User: The target is the DNA polymerase beta domain protein region from Burkholderiales: MGMLDTEVSTAIQAFLVKARRVMPIERAFVYGSRARGDARPDSDVDVAVILPGTRGDLIETQRTLSNTAFDVLLETGQLVSPTPIWEEDWEHPEHYTNPRFIKNVRRDGIPV
The starting antibody Fv is: VH: EVKLQESGPSLVKPSQTLSLTCSVTGDSIEFDGWSWIRQFPGNRLEYMGFVGIKDRKNYNPSLKSRISITRDTSKNQYYLDLNSVTTEDTAVYYCANDTRGYWGQGTTVTVSS VL: DIELTQSPATLSVTPGNSVSISCRASQSIGEVLGLIVLFWYQQKSHESPRLLIKYANQLESGIPSRFSGSGSGTDFTLSINSVETEDLAVYFCQQMDPKGFTFGGGTKLEIK

Folding the sequences together gives this model.
């Protein structure tokens, strides 16, 4: 719950349960406006999803996460916006296309 | 493997309530949406509604006045109640999680005197 | 509600030839997370519907690659390359707008 209201927390839990059916997820973080505390009621829920190992197929992984997020939207009314980050990039942001993004999630992200 | 199984009466009289149960095995129903869909003679499919997370409901507007879809997570079941049935409600009734592609086998319900 | 109109109602084809089935929506099918919420199902005699295509163009796992989906806005197509005798079925499109889900009227594929 923490800084996140009950409806948002429910949607995040549903998203993670569903996503874990089809991929190993080590950790997840809420980031963006909801992590900073400046979200509007209609803001998306930005979720970084940490996957084990080295970088896999980004296109297919994003597609699977987007399909899952749509199910959650239908079932809760809340839009979750997922971003996959592999553990290798999470631990070594200097090799990621946008190192600042990972650094910001590490600094500001709310573990979920 | 997720499996869905419809159960309930095969014959219901006009003006009565049609009550069906869907039993789900292989996964918890708590974090999904669970649908009822019916198929009329002549193959036409009609989406009836779903019950979702925290009992969120979404009903077909044409049925909204007489439909109720509920769930019991402790039994891993969800239910259809359709009030005031007529012969036009004769159909095969399916329970489904349609975004995941899971459908029951269907149960034929005839509404007749 | 978004009405879906399928054409043709019945289609007769010789095995080995290709076919296309049209699904037209009364309103544009919008995108959520880059997903077009239109689905295609196959229903063989005395069976429940079987999911073929998710999100307009994503082939469901276990479905032969001769099936494909395309389209956006109001016009959608299911294509079957090199039809096989086992493809004898009725085919349905479905849209999943959060405000209401609807099915097309079906297209019966007959094998000559």
């Amino acid at each position: 719950m923490g800084m996140l209201d009950t409806e948002v927390s429910t949607a995040i839990q549903a998203f993670l349960v569903k996503a874990r059916r089809v991929m190993p997820i080590e950790r997840a973080f809420v980031y963006g406006s909801r992590a900073r505390g400046d979200a509007r009621p209609d803001s998306d829920v930005d979720v970084a999803v940490i996957l084990p190992g080295t970088r896999g197929d980004l296109i297919e992984t994003q597609r699977t996460l987007s399909n899952t997020a749509f199910d959650v939207l239908l079932e809760t009314g809340q839009l979750v916006s997922p971003t996959p980050i592999w553990e290798e990039d999470w631990e070594h942001p200097e090799h990621y296309t946008n190192p600042r993004f990972i650094k910001n999630v590490r600094r500001d992200g709310i573990p979920v | 493997e997720v499996k869905l199984q419809e159960s309930g009466p095969s014959l219901v009289k006009p003006s009565q309530t049609l009550s069906l149960t869907c039993s789900v095995t292989g996964d918890s129903i708590e974090f999904d949406g669970w649908s009822w869909i019916r198929q009329f003679p002549g193959n036409r499919l009609e989406y009836m509604g779903f019950v979702g997370i925290k009992d969120r409901k979404n009903y077909n507007p044409s049925l909204k006045s007489r439909i109720s879809i509920t769930r019991d997570t402790s039994k891993n079941q969800y239910y259809l109640d359709l009030n005031s049935v007529t012969t036009e409600d004769t159909a095969v009734y399916y329970c489904a999680n349609d975004t995941r592609g899971y459908w029951g086998q269907g149960t034929t319900v005839t509404v007749s005197s | 509600d978004i009405e879906l109109t399928q054409s043709p109602a019945t289609l007769s084809v010789t095995p080995g030839n290709s076919v296309s089935i049209s699904c037209r929506a009364s309103q544009s099918i919008g995108e959520v997370l880059g997903l077009i919420v239109l689905f295609w199902y196959q229903q063989k005699s005395h069976e429940s519907p079987r999911l073929l295509i998710k999100y307009a163009n994503q082939l469901e796992s276990g479905i032969p690659s001769r099936f494909s989906g395309s389209g956006s806005g109001t016009d959608f197509t299911l294509s079957i390359n090199s039809v096989e005798t086992e493809d004898l079925a009725v085919y349905f499109c479905q849209q999943m707008d959060p405000k209401g889900f609807t099915f097309g009227g079906g297209t019966k594929l007959e094998i000559k």
How does it sit?

Expert: All structures and binding outcomes here are computed, not measured. H: and L: mark the heavy and light chains, each numbered sequentially; target residues have no prefix.

The Fv lies along the helix running through R63 to T76. Light-chain loops cover S66, N67, F70 and nearby L79, and both chains meet L74. Heavy-chain loops touch E75 and T76 and form salt bridges with K18 and R21. Each variant is compared with the reference, the best design so far.

User: What do H:G52R and L:Y55H do?

Expert: They are predicted to improve binding and become the reference. In CDR-H2, glycine makes no steady contact, whereas arginine lies against E75 and T76 and hydrogen-bonds to the T76 backbone. In CDR-L2, histidine keeps the tyrosine's F70 packing but loses N67. Arginine's reach may help, though neither edit is isolated.

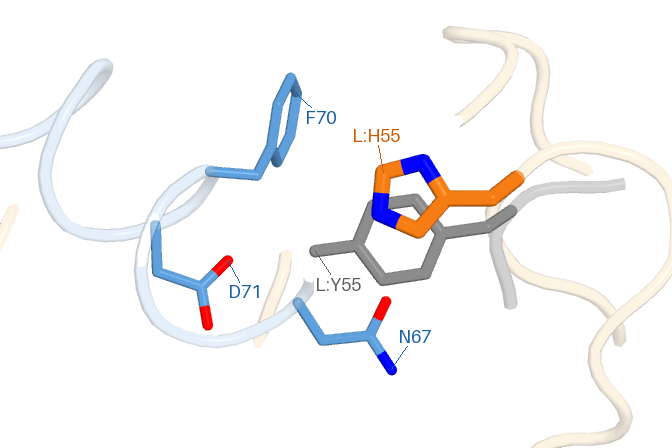
L:Y55H near N67, F70 and D71, with the old side chain gray, the new orange and target residues blue. Dashes in these pictures mark polar contacts in a single prediction; the text follows the consensus of the predictions, so the two can differ.

User: And H:D32G, L:F39V and L:F101Y?

Expert: This variant is disfavored by the calculation. Glycine in CDR-H1 gives up the K18 salt bridge and a backbone hydrogen bond with E75, while valine in CDR-L1 loses F70. L:Y101 grazes L74, as phenylalanine does. Either loss could matter.

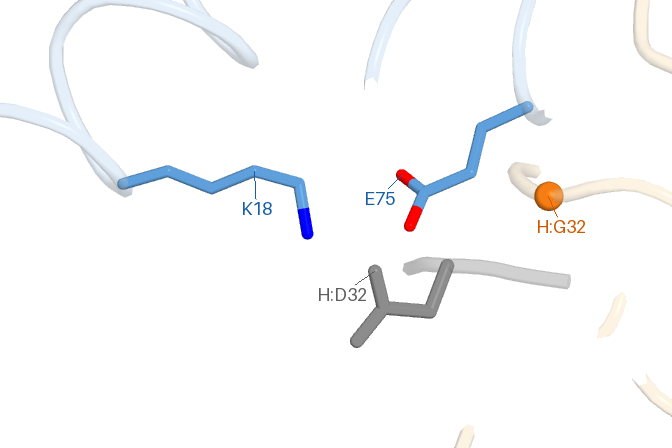
H:D32G beside K18 and E75.

User: What about H:I53G?

Expert: It is predicted to impair binding. The CDR-H2 isoleucine rests against T76, and glycine has no side chain to replace that packing.

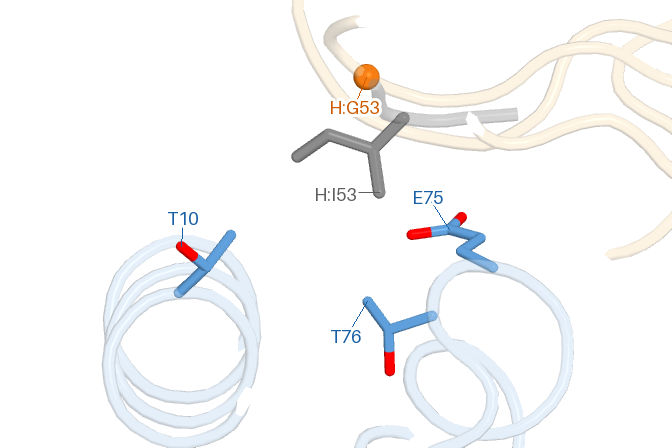
H:I53G near T10, E75 and T76.

User: How does H:R56Y fare?

Expert: It is computed to be unfavorable. In the reference, this CDR-H2 arginine forms a salt bridge with E7. The neutral tyrosine finds no steady partner, which probably explains the cost.

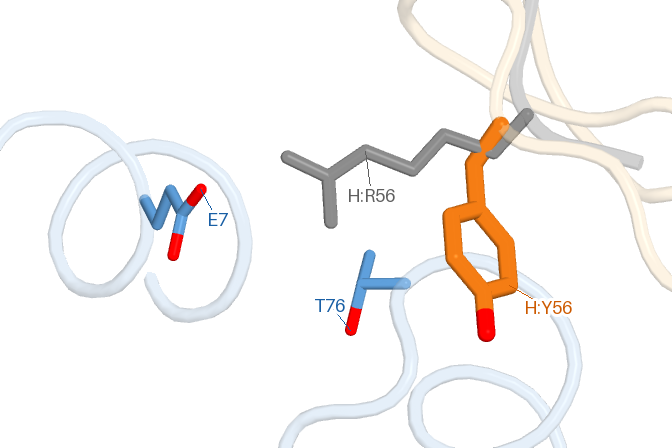
H:R56Y with E7 and T76.

User: And H:D98E?

Expert: The edit is predicted to be helpful and is carried forward. Neither acid steadily touches the target from this CDR-H3 position, and H:R52 loses its T76 packing, so the contacts do not explain the gain.

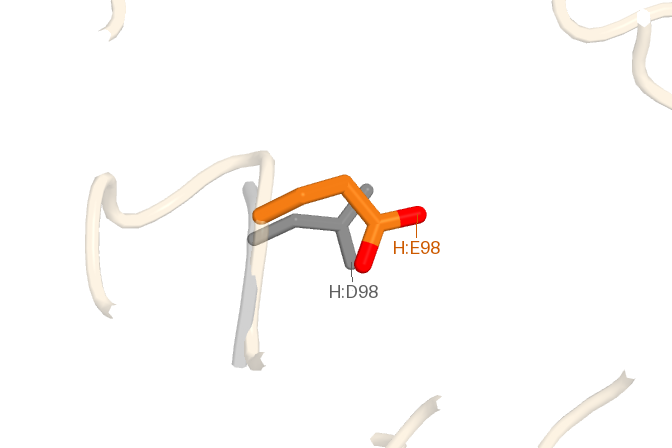
H:D98E, with no target residue close enough to draw.

User: What about H:F50R, H:R56Y and L:G30L together?

Expert: The calculation favors them, making this the reference. In CDR-H2, H:R50 hydrogen-bonds to the L74 backbone, where phenylalanine only brushes that residue. H:Y56 now hydrogen-bonds to E7, replacing the salt bridge. L:P98 gains packing on L73 and L74, while position L:30 stays out of contact. Since H:R56Y alone is disfavored, its companions may compensate or help it find E7.

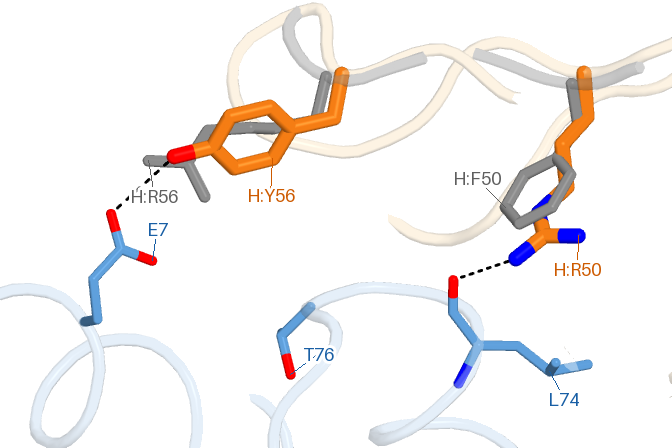
H:R56Y and H:F50R with E7, L74 and T76.

User: Next, H:T99D and L:L33E?

Expert: They are predicted to be very harmful, and no reliable pose emerges. In the reference, L:L33 of CDR-L1 nestles against S66, L79 and S81, and H:T99 of CDR-H3 skims F70, D71 and L74. Burying a charge by L79, or placing an acid near D71, could be costly.

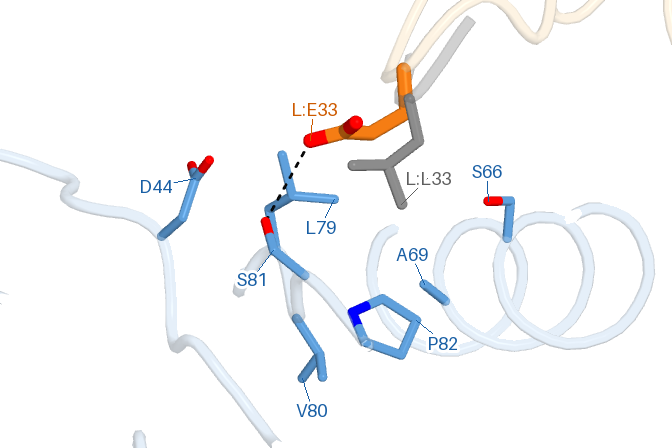
L:L33E near D44, S66, L79 and S81.

User: What do H:D32R and H:K54H do?

Expert: They are strongly disfavored. H:R32 pairs with E75 but faces the positive K18 and R21, replacing aspartate's attraction to K18. In CDR-H2, histidine loses lysine's E7 salt bridge and T10 hydrogen bond. Both edits plausibly spoil the charge match.

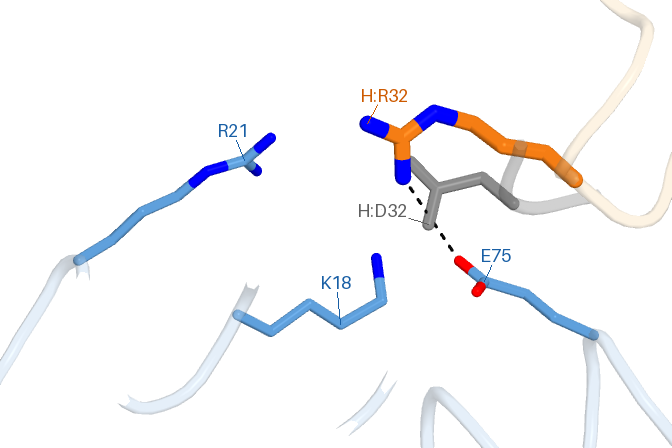
H:D32R among K18, R21 and E75.

User: And H:R100N, L:P98D and L:F101Y?

Expert: The set is computed to be unfavorable. Asparagine in CDR-H3 removes a positive charge near R21, but in CDR-L3 aspartate loses proline's packing on L73 and L74, and tyrosine meets L74 less closely than phenylalanine. Lost nonpolar contact may outweigh any relief from repulsion.

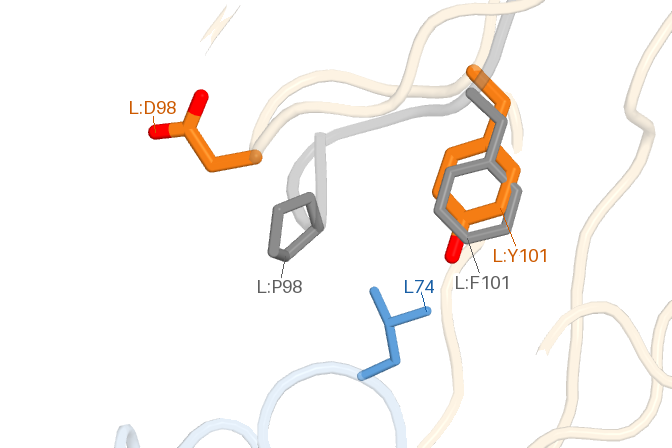
L:P98D and L:F101Y near L74, with the old binder laid onto the new pose.

User: How about L:L33P, L:L35F and L:M96Y?

Expert: These are predicted to impair binding severely. The pose is too uncertain to assign new contacts. Proline may distort CDR-L1, and larger rings may crowd the spots where L:L35 meets S66 and N67 and L:M96 skims F70 and L74.

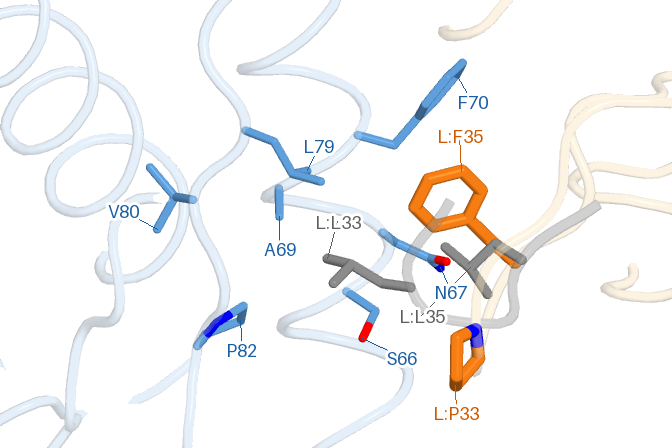
L:L33P and L:L35F near S66, N67, F70 and L79, with the variant laid onto the reference pose.

User: What does L:V32I do?

Expert: It is predicted to be harmless, with no clear gain, so the reference stays. Isoleucine keeps this CDR-L1 position against L73 and L79 but loses F70. A slightly larger branched side chain seems tolerated.

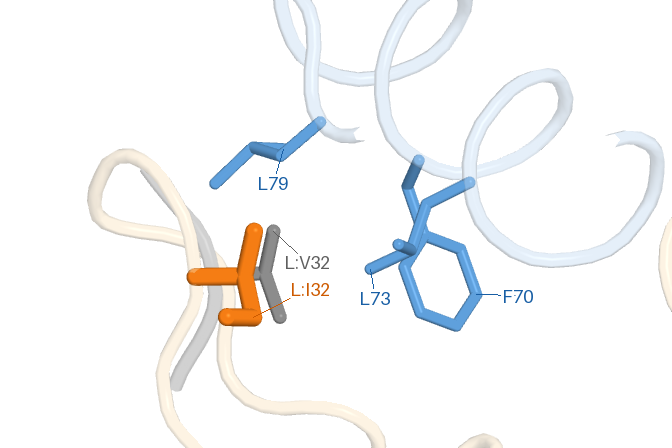
L:V32I with F70, L73 and L79.

User: And H:R50Q, H:Y56S and L:L33I?

Expert: The calculation strongly disfavors them and gives no dependable pose. The shorter glutamine and serine may fail to reach the L74 backbone and E7, and isoleucine's different branching may fit poorly by L79. These possibilities cannot be separated.

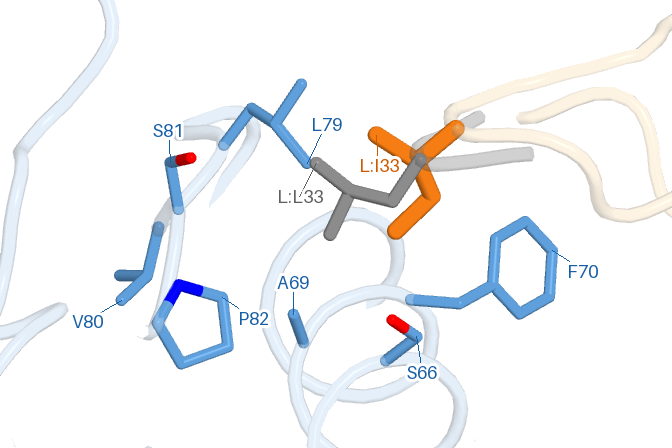
L:L33I near S66, L79 and S81.

User: What about H:D32N with L:L35V?

Expert: Predicted binding is about unchanged, and the pair is not kept. Asparagine trades the K18 salt bridge for a hydrogen bond and retains the backbone bond with E75, without a like charge beside it. Valine keeps S66 but loses N67, which L:H55 picks up. A polar contact to K18 may suffice.

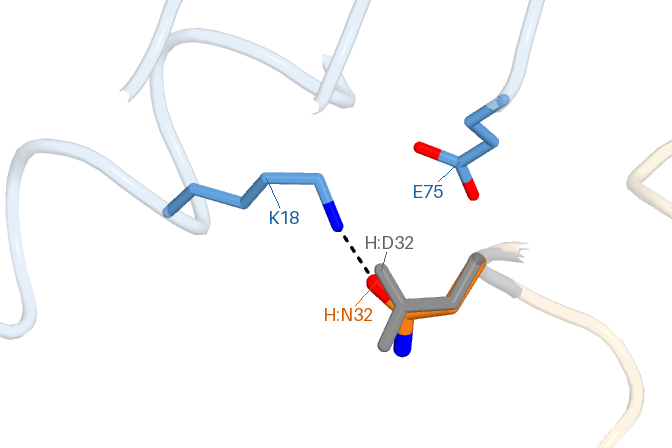
H:D32N beside K18 and E75.

User: And H:F31G, H:D32L and L:F101M?

Expert: They are computed to be highly unfavorable. Leucine cannot hydrogen-bond to K18 through its side chain, methionine loosens the L74 packing, and H:R50 and H:R52 lose their bonds to the L74 and E75 backbone. Position H:31 makes only glancing contact either way. The cost may be spread across these losses.

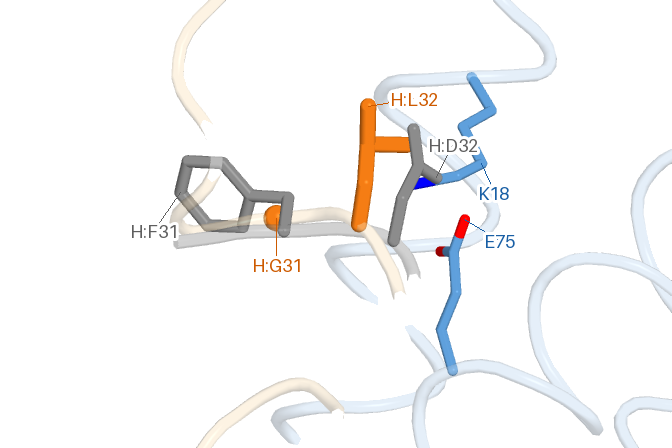
H:D32L and H:F31G near K18 and E75.

User: How does L:Q58V fare?

Expert: It is predicted to be harmful. The CDR-L2 glutamine hydrogen-bonds to R63 and N67, while the shorter, nonpolar valine reaches neither, the likely reason.

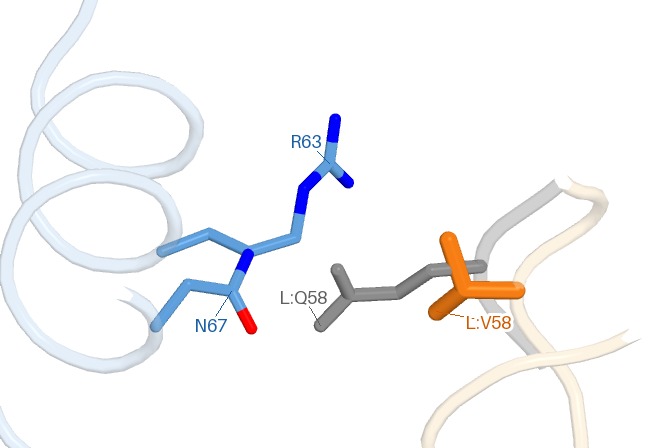
L:Q58V with R63 and N67.

User: And L:L33Y?

Expert: It is predicted to impair binding greatly. Tyrosine keeps L79 and S81 and adds a hydrogen bond to D44, but loses S66, and neighboring L:V32 loses its packing on F70 and L73. The ring seems too bulky for the loop to seat as before.

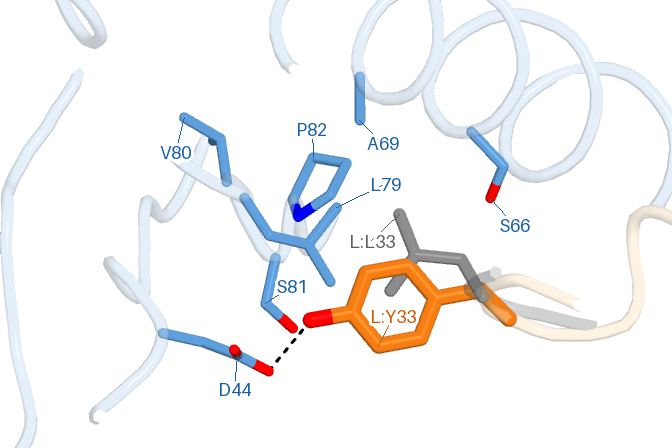
L:L33Y near D44, S66, L79 and S81.

User: What about H:D32F and L:Q58E?

Expert: The pair is disfavored by the calculation. Phenylalanine lies against K18 and D71 without the salt bridge, and glutamate keeps N67 but loses R63. New polar contacts elsewhere, including H:D27 with R21, apparently do not compensate.

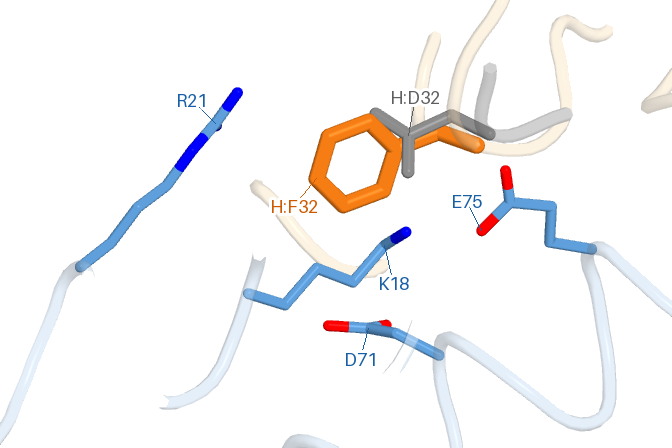
H:D32F among K18, R21, D71 and E75.

User: And H:R50K, L:V32L and L:Q58E?

Expert: They are predicted to be very harmful. Glutamate here forms a salt bridge with R63 and still bonds to N67. However, lysine loses arginine's bond to the L74 backbone, leucine only grazes F70, L73 and L79 where valine packs, and L:P98 loosens from L74. Those losses probably dominate.

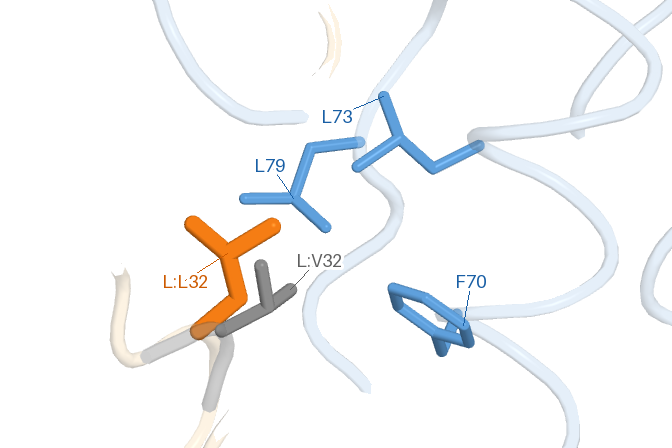
L:V32L with F70, L73 and L79.

User: Which design is best overall, and what does this target want?

Expert: The best carries H:F50R, H:G52R, H:R56Y, H:D98E, L:G30L and L:Y55H. It has a confidently modelled interface and is predicted to bind far better than the start.

Its sequence is: VH: EVKLQESGPSLVKPSQTLSLTCSVTGDSIEFDGWSWIRQFPGNRLEYMGRVRIKDYKNYNPSLKSRISITRDTSKNQYYLDLNSVTTEDTAVYYCANETRGYWGQGTTVTVSS VL: DIELTQSPATLSVTPGNSVSISCRASQSILEVLGLIVLFWYQQKSHESPRLLIKHANQLESGIPSRFSGSGSGTDFTLSINSVETEDLAVYFCQQMDPKGFTFGGGTKLEIK

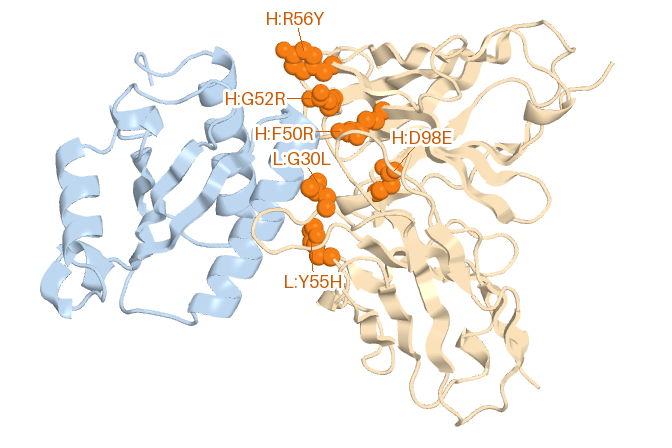
The final complex, with the target pale blue, the binder pale orange and side chains that differ from the start as orange spheres.

The predictions favor nonpolar cover over F70, L73, L74 and L79: valine or isoleucine at L:32 and leucine at L:33, supported by L:F39, L:P98 and L:F101. Every variant replacing L:L33 is strongly disfavored, though only tyrosine is tested alone.

Around that patch, they favor L:Q58 bonding to R63 and N67, H:I53 packing on T76, and aspartate or perhaps asparagine at H:32 facing K18. The best design also has arginines at H:50 and H:52 reaching the L74 and E75 backbone, and H:K54 and H:Y56 meeting E7, although their separate contributions are uncertain.

The calculations argue against extra bulk at L:33, stripping the H:53 side chain and valine at L:58. With less certainty, because the edits come in groups, they also argue against acids on the nonpolar patch and positive or nonpolar side chains at H:32. A new hydrogen bond or salt bridge seems a poor trade when the surrounding packing is lost.